# A minibinder against a LuxR family transcriptional regulator

The binder covers a mostly helical surface of a LuxR family transcriptional regulator, where leucine, valine, alanine and glycine residues form a nonpolar patch bordered by charged side chains.

Target sequence: MRIVIAEDSVLLRAGLIRLLADSGEDVIAAVGDAAQLVEAVERHAPDLAIVDVRMPPTFADEGVRAAIEVRRRWPGVGILVLSQYVEERYATDLLTGDNGKLGYLLKDRVADVGDFVEAVRRVGDGDTVLDPEVVAQLLARSRRRDPLDRLTAREREVLQLMAEGRTNSAIAHHLVVSDGAVEKHVRGIFAKLDLAPTDHDHRRVLAVLQWLGAP

Starting binder sequence: SNKEENMRRLARFVRRVRRELRKWSGYDVKMLEGVLLEVERVGPKVSDEEFERHMREAEGIVAKFLAANQ

Backbone model:
């Protein structure tokens, strides 16, 4: 398999090149920044690009943005992203389109070298390979969002007004409904967020914190 | 001089890692051999600040690989 590596660490790059060569892969280019990655893909037409998330000039997310561009412009090129920590937003963005040929691994996972080589081969063969920690964090995010997704449009409006610090009476006035109607919506919110009926003020605080903490 | 001490530190580090690698086989050996060869190649050619950065990175990579293969 013909591979391009985009990794600014000279030592890790050298280790990866030697490892992949020993496993029968062909590293045809190795670059240190995101712009050079796009150029290398265009020039060499690789089967796979291995991309570090954080690369020059800003070490922010240039690697992920380049990986997204490569995936859009050359959908036949596999992408294996190496990240120091989970960037949930970018993992989701990369999975959009669901064409396979995508890996997202934590950079520390490279120390499990057999698993890394297997991930390279699986992505090159068309699979999607996600680091278990990435999967765990995506599932945790989904659990936090699922309760909010069960709210009706009206319940969302009520919860948003609660987060602004409004009382039930102020909410009723704003929505032009009775206080009893607002209380019904608040009870519905607590039920759908699985908040036990122990302390009304406590549940209200927890509901607001869940709303404000949602992605 | 700092370069002489840097070279002694590098030599000790490489020797210790290669001793540990004799106990291993497969992909881990190849990965770490690549790292060691590169740090040996660049270490004599860089400033003291760059040398310290490379040594810390090499030590970190080796420590992670040793922990993963216990």
């Amino acid at each position: 398999m013909r591979i391009v590596i985009a990794e600014d660490s000279v030592l890790l790059r050298a280790g990866l090149i030697r490892l992949l060569a020993d496993s029968g892969e062909d590293v045809i280019a190795a670059v240190g920044d995101a712009a050079q990655l796009v150029e290398a893909v265009e020039r060499h037409a690789p089967d796979l690009a291995i991309v570090d998330v954080r690369m020059p000039p800003t070490f922010a997310d240039e690697g992920v943005r380049a990986a997204i561009e490569v995936r859009r412009r050359w959908p036949g090129v596999g992408i294996l992203v190496l990240s120091q920590y989970v960037e949930e937003r970018y993992a989701t963005d990369l999975l959009t389109g669901d064409n396979g040929k995508l890996g997202y691994l934590l950079k520390d996972r490279v120390a499990d070298v057999g698993d890394f080589v297997e991930a390279v081969r699986r992505v090159g063969d068309g699979d999607t390979v996600l680091d278990p920690e990435v999967v765990a964090q995506l599932l945790a995010r989904s659990r936090r969002r699922d309760p909010l997704d069960r709210l009706t449009a009206r319940e969302r409006e009520v919860l948003q007004l609660m987060a602004e610090g409004r009382t039930n009476s102020a909410i009723a006035h704003h929505l032009v409904v009775s206080d009893g109607a607002v209380e019904k919506h608040v009870r519905g919110i607590f039920a759908k967020l699985d908040l036990a009926p122990t302390d009304h003020d406590h549940r209200r605080v927890l509901a607001v914190l869940q709303w404000l903490g949602a992605p | 001089s700092n370069k002489e001490e840097n070279m002694r530190r590098l030599a000790r580090f490489v020797r210790r890692v290669r001793r540990e690698l004799r106990k291993w086989s497969g992909y881990d050996v190849k990965m770490l051999e690549g790292v060691l060869l590169e740090v040996e190649r660049v270490g004599p050619k860089v400033s003291d600040e760059e040398f310290e950065r490379h040594m810390r990175e090499a030590e970190g990579i080796v420590a992670k690989f040793l922990a993963a293969n216990q």

The binder meets this surface with its second and third helices. Every structure and binding effect described here is computed rather than measured. Each trial makes one mutation in the best design so far and is judged against that design.

## The central patch and its rim

The first trial is p.Met31Phe, in helix 2, where methionine lies against target Gly15, Leu16, Leu19 and Val113. If this mutation is introduced, binding is predicted to improve, and it is carried forward. Phenylalanine keeps the first three contacts and trades target Val113 for Leu12 and Val110, while binder Tyr27 and Val39 each lose a contact. The broad ring probably fills the space over the glycine better than a flexible chain does.

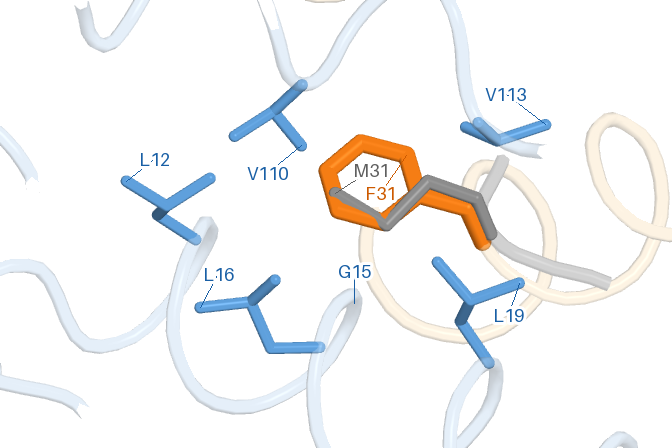
The p.Met31Phe site, with the old side chain gray, the new one orange, and target Leu12, Gly15, Leu16, Leu19, Val110 and Val113 blue. The close-ups each come from a single predicted structure, whose polar contacts are dashed; a bond that most other predictions lack is treated as absent in the text.

Further along helix 2, p.Leu37Glu replaces a leucine resting on target Arg18. For predicted binding, the change is inconsequential, so leucine stays. Glutamate forms a salt bridge with the arginine, which may only repay the lost packing and the cost of shedding water.

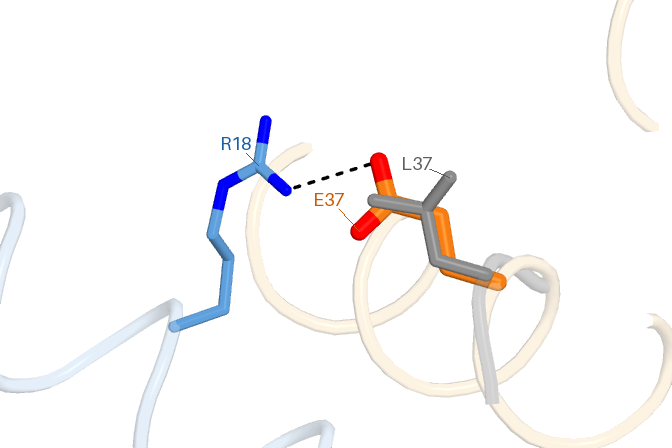
The p.Leu37Glu site beside target Arg18.

## Around target Leu11

In helix 3, p.Ala58Gln enlarges an alanine that just grazes target Leu11. The computed verdict is a large impairment, and alanine is retained. No reliable bound arrangement emerges, so the cause is uncertain, though there may be too little room for glutamine.

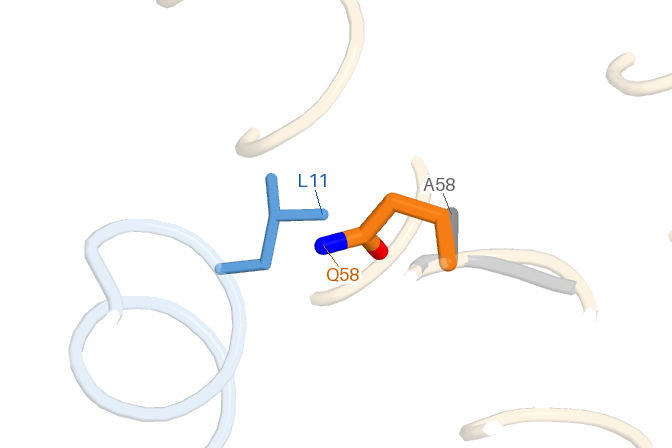
The p.Ala58Gln variant laid onto the earlier design's pose, near target Leu11.

The mutation p.Glu38Leu removes a helix 2 glutamate that lies across target Val10, Leu11 and Ala14. If the binder takes on this leucine, its engagement will likely be severely impaired, so glutamate stays. The variant cannot be placed on the target with confidence. Nonpolar neighbors, it seems, do not guarantee that a nonpolar replacement will suit.

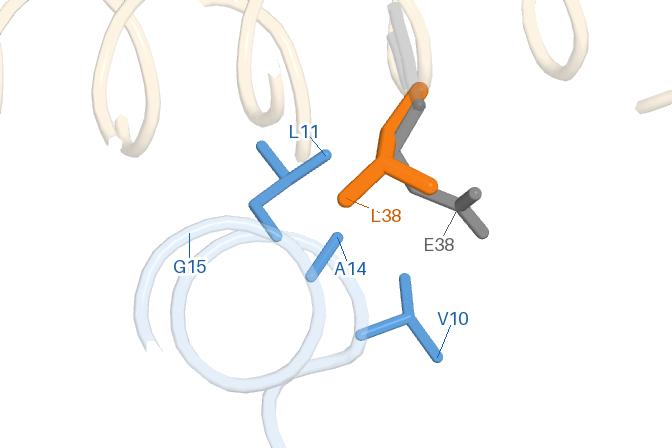
The p.Glu38Leu variant overlaid on the earlier pose, with target Val10, Leu11, Ala14 and Gly15.

## Beside target Ala111 and Val113

Near the end of helix 3, p.Ala68Leu alters a residue touching target Ala111. With leucine introduced, binding is expected to weaken, and alanine is kept. Leucine reaches only the same partner, so its extra nonpolar surface probably sits exposed to no benefit.

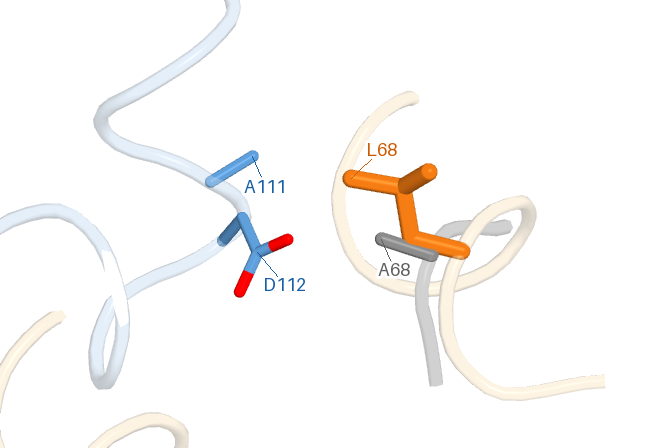
The p.Ala68Leu site with target Ala111 and Asp112.

In helix 2, p.Asp28Val replaces an aspartate pressed against target Val113. For modelled binding, the mutation is highly beneficial, and it joins Phe31 in the best design so far. Valine itself only brushes Val113. Elsewhere, binder Tyr27 regains target Val117, binder Val39 and Ile61 pick up target Leu11, and binder Phe31 loses target Val110. The gain plausibly comes from removing a charge from a nonpolar surface and letting the neighbors settle.

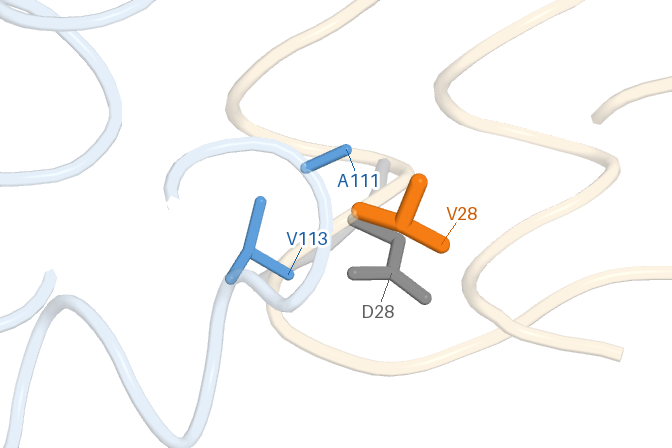
The p.Asp28Val site with target Ala111 and Val113.

## Across the nonpolar face

The mutation p.Phe31Tyr adds a hydroxyl to the ring covering target Leu12, Gly15, Leu16 and Leu19. The prediction is a severe impairment, and phenylalanine remains. Tyrosine makes a hydrogen bond to the backbone of target Leu12, keeps the other three contacts and adds Val110. That bond probably cannot pay for burying a polar group in so snug a site.

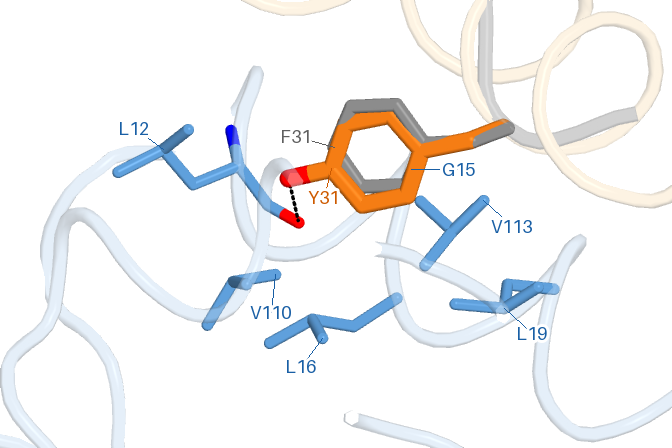
The p.Phe31Tyr site among target Leu12, Gly15, Leu16, Leu19, Val110 and Val113.

With p.Glu38Met, a flexible, uncharged chain replaces the glutamate on target Val10, Leu11 and Ala14. If the binder adopts it, engagement will likely be much poorer, so it is set aside. No dependable pose is found. Methionine is long and unbranched like glutamate, which suggests that reach alone is insufficient.

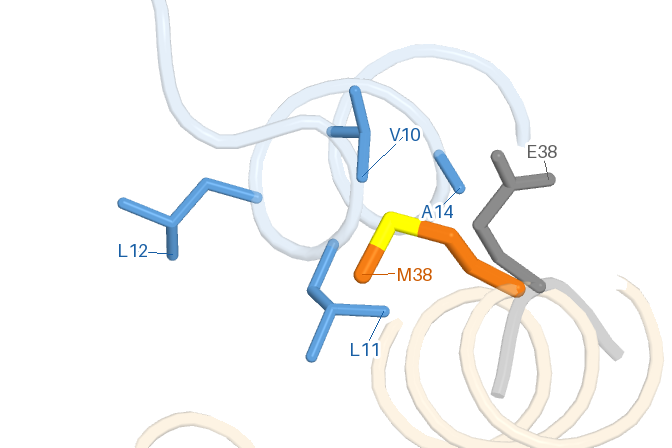
The p.Glu38Met variant overlaid on the earlier pose, with target Val10, Leu11, Leu12 and Ala14.

In helix 3, p.Phe65Gln exchanges a ring that contacts target Leu12, Val110, Ala111 and Val113 for an amide. If glutamine is introduced, binding is predicted to weaken sharply, and phenylalanine stays. Glutamine retains only Ala111, hydrogen bonding to its backbone, while binder Asn69 loses its own bond to that backbone. Binder Tyr27 and Ile61 also shed contacts. Although binder Phe31 gains target Val110 and Val113, this apparently cannot replace the missing ring's packing.

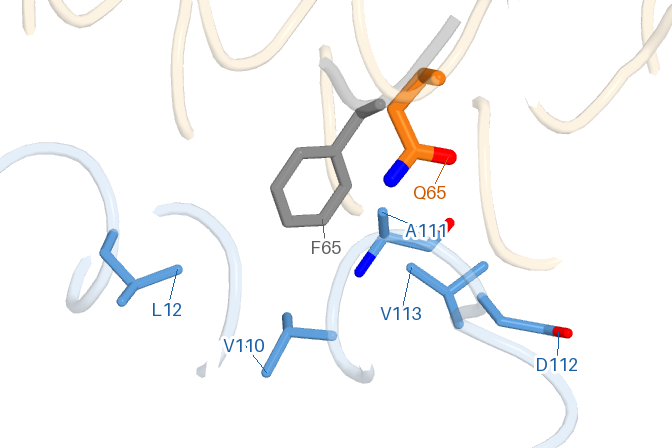
The p.Phe65Gln site with target Leu12, Val110, Ala111, Asp112 and Val113.

## From target Ser9 to Arg18

The mutation p.Glu38Ile puts a branched hydrocarbon where glutamate meets target Val10, Leu11 and Ala14. For computed binding it is very harmful, and it is not kept. Isoleucine holds Leu11 and Ala14 but misses Val10. Shorter reach and the absent carboxylate may both contribute.

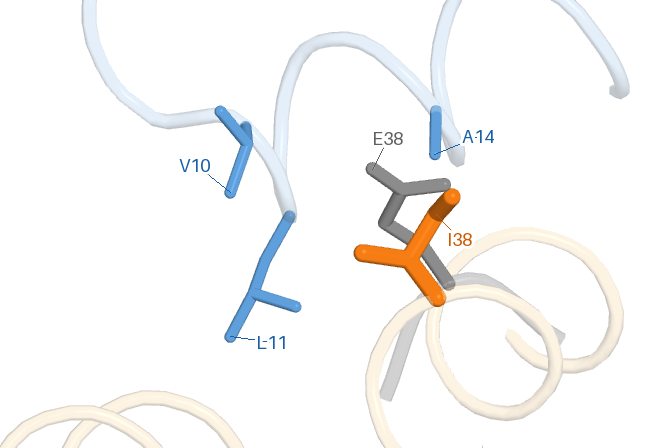
The p.Glu38Ile site with target Val10, Leu11 and Ala14.

At the same position, p.Glu38Asp preserves the charge but shortens the chain spanning those three target residues. A major impairment is the modelled result, leaving glutamate in place. The variant has no trustworthy pose. Taken together, the substitutions suggest that length and charge are both needed, although the contacts reveal no partner for the charge.

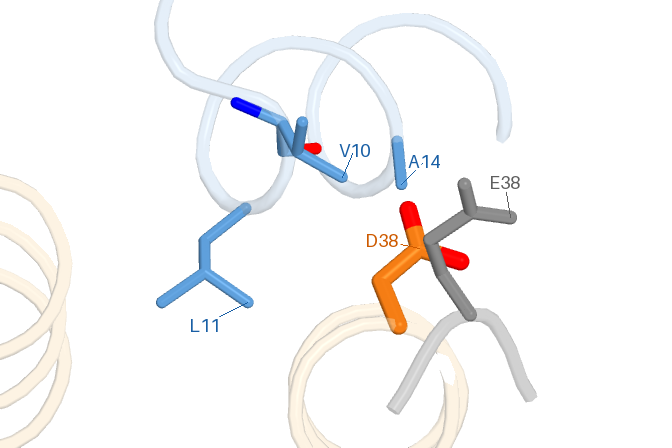
The p.Glu38Asp site with target Val10, Leu11 and Ala14.

Next door, p.Leu37Val shortens a leucine that now only skims target Arg18. If the binder takes on valine, its engagement will likely be greatly reduced, so leucine is retained. No convincing complex is obtained, and so slight a contact does not explain the loss. Valine branches close to the backbone and may support helix 2 less well than leucine or glutamate.

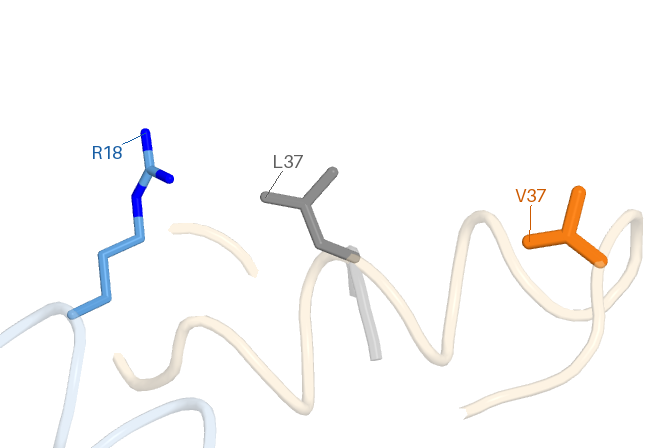
The p.Leu37Val variant overlaid on the earlier pose, beside target Arg18.

In helix 3, p.Glu57Pro replaces a glutamate that hydrogen bonds to target Ser9 and leans on target Leu11. With proline introduced, binding is expected to fall steeply, and glutamate stays. The bound arrangement is uncertain. Proline cannot make the side-chain hydrogen bond and, lacking a backbone amide hydrogen, probably distorts the helix too.

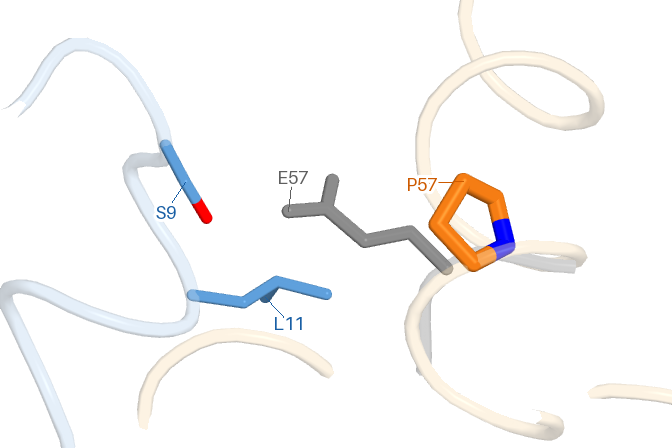
The p.Glu57Pro variant overlaid on the earlier pose, with target Ser9 and Leu11.

## The edges of the interface

The mutation p.Ala68Lys puts a long, charged chain where alanine touches target Ala111. For predicted binding it makes little difference, and alanine remains. Lysine also contacts only Ala111. Its tolerance, where leucine fares worse, fits an exposed position that accepts bulk if the tip is at home in water.

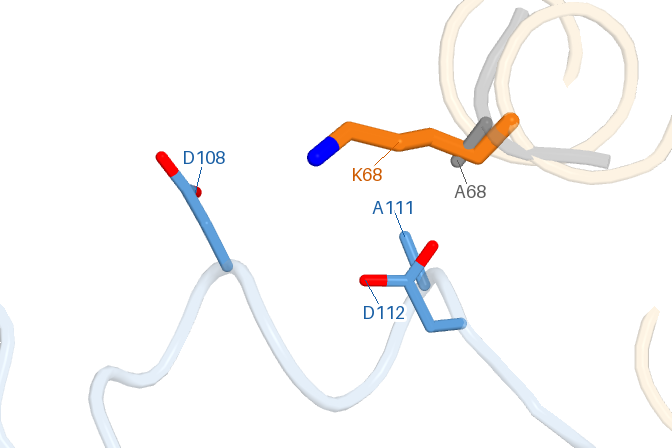
The p.Ala68Lys site with target Asp108, Ala111 and Asp112.

With p.Val28Leu, the helix 2 residue in glancing contact with target Val113 grows by one carbon. The prediction is a probable wash, so valine is kept. Leucine touches Val113 just as lightly, while binder Tyr27 trades target Gly114 for Asp22. This supports the idea that losing the aspartate matters more than the exact nonpolar shape.

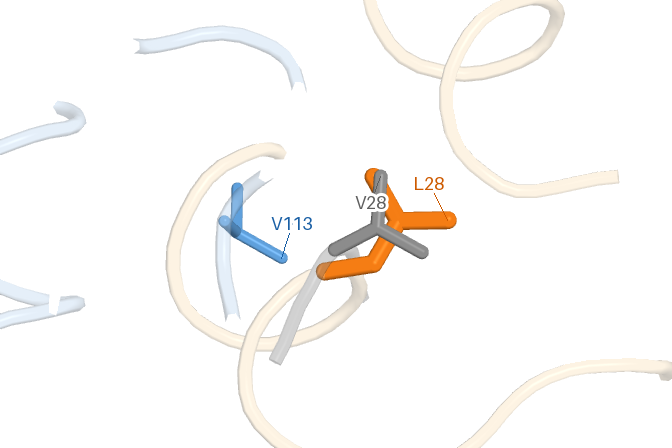
The p.Val28Leu site beside target Val113.

Also in helix 2, p.Lys30Ala trims a lysine lying against target Asp22. If the binder takes on alanine, its engagement is predicted to be enhanced, and the mutation is carried forward. Alanine still touches Asp22, while binder Tyr27 loses target Gly114 and binder Ile61 loses target Leu11, so the contacts do not explain the gain. In the starting design, the lysine forms a salt bridge with Asp22 but also lies near target Arg18. Relief of that repulsion, or alanine's strong preference for helices, may be responsible.

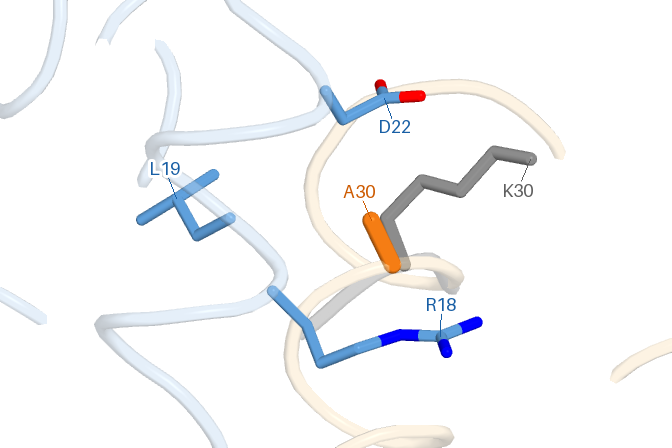
The p.Lys30Ala site with target Arg18, Leu19 and Asp22.

## The whole interface

The best design overall carries p.Asp28Val + p.Lys30Ala + p.Met31Phe and ranks far above the starting design in predicted binding.

Its sequence: SNKEENMRRLARFVRRVRRELRKWSGYVVAFLEGVLLEVERVGPKVSDEEFERHMREAEGIVAKFLAANQ

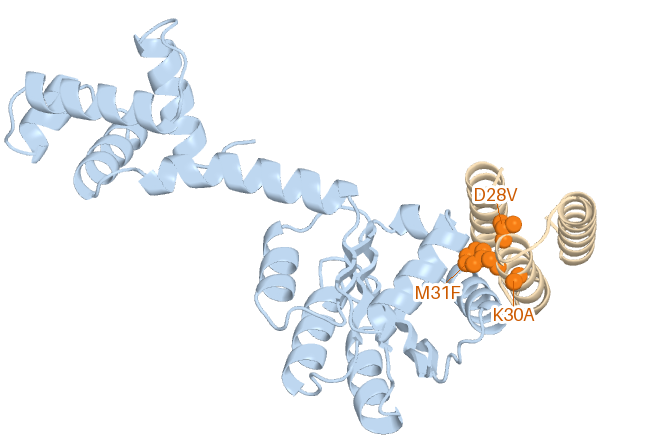
The whole complex, with the target pale blue, the binder pale orange, and the side chains of p.Asp28Val + p.Lys30Ala + p.Met31Phe as orange spheres.

The predictions favor a binder that covers the nonpolar patch with two phenylalanines: Phe31 over target Gly15, Leu16 and Leu19, and Phe65 over target Val110, Ala111 and Val113. Around target Leu11, they favor keeping binder Glu38 and Glu57, with a small residue at 58. Binder Tyr27, Val35 and Ile61 add packing, Lys64 pairs with target Asp108, and Asn69 bonds to the backbone of target Ala111, though none of these is varied here.

At the binder's edges, the preference is for valine or leucine at 28, alanine over lysine at 30, leucine or glutamate at 37, and alanine or lysine over leucine at 68. The predictions argue against polar groups at the two phenylalanine sites, even when they gain a hydrogen bond, against shortening or neutralizing Glu38, and against residues that sit poorly in a helix at 37 and 57.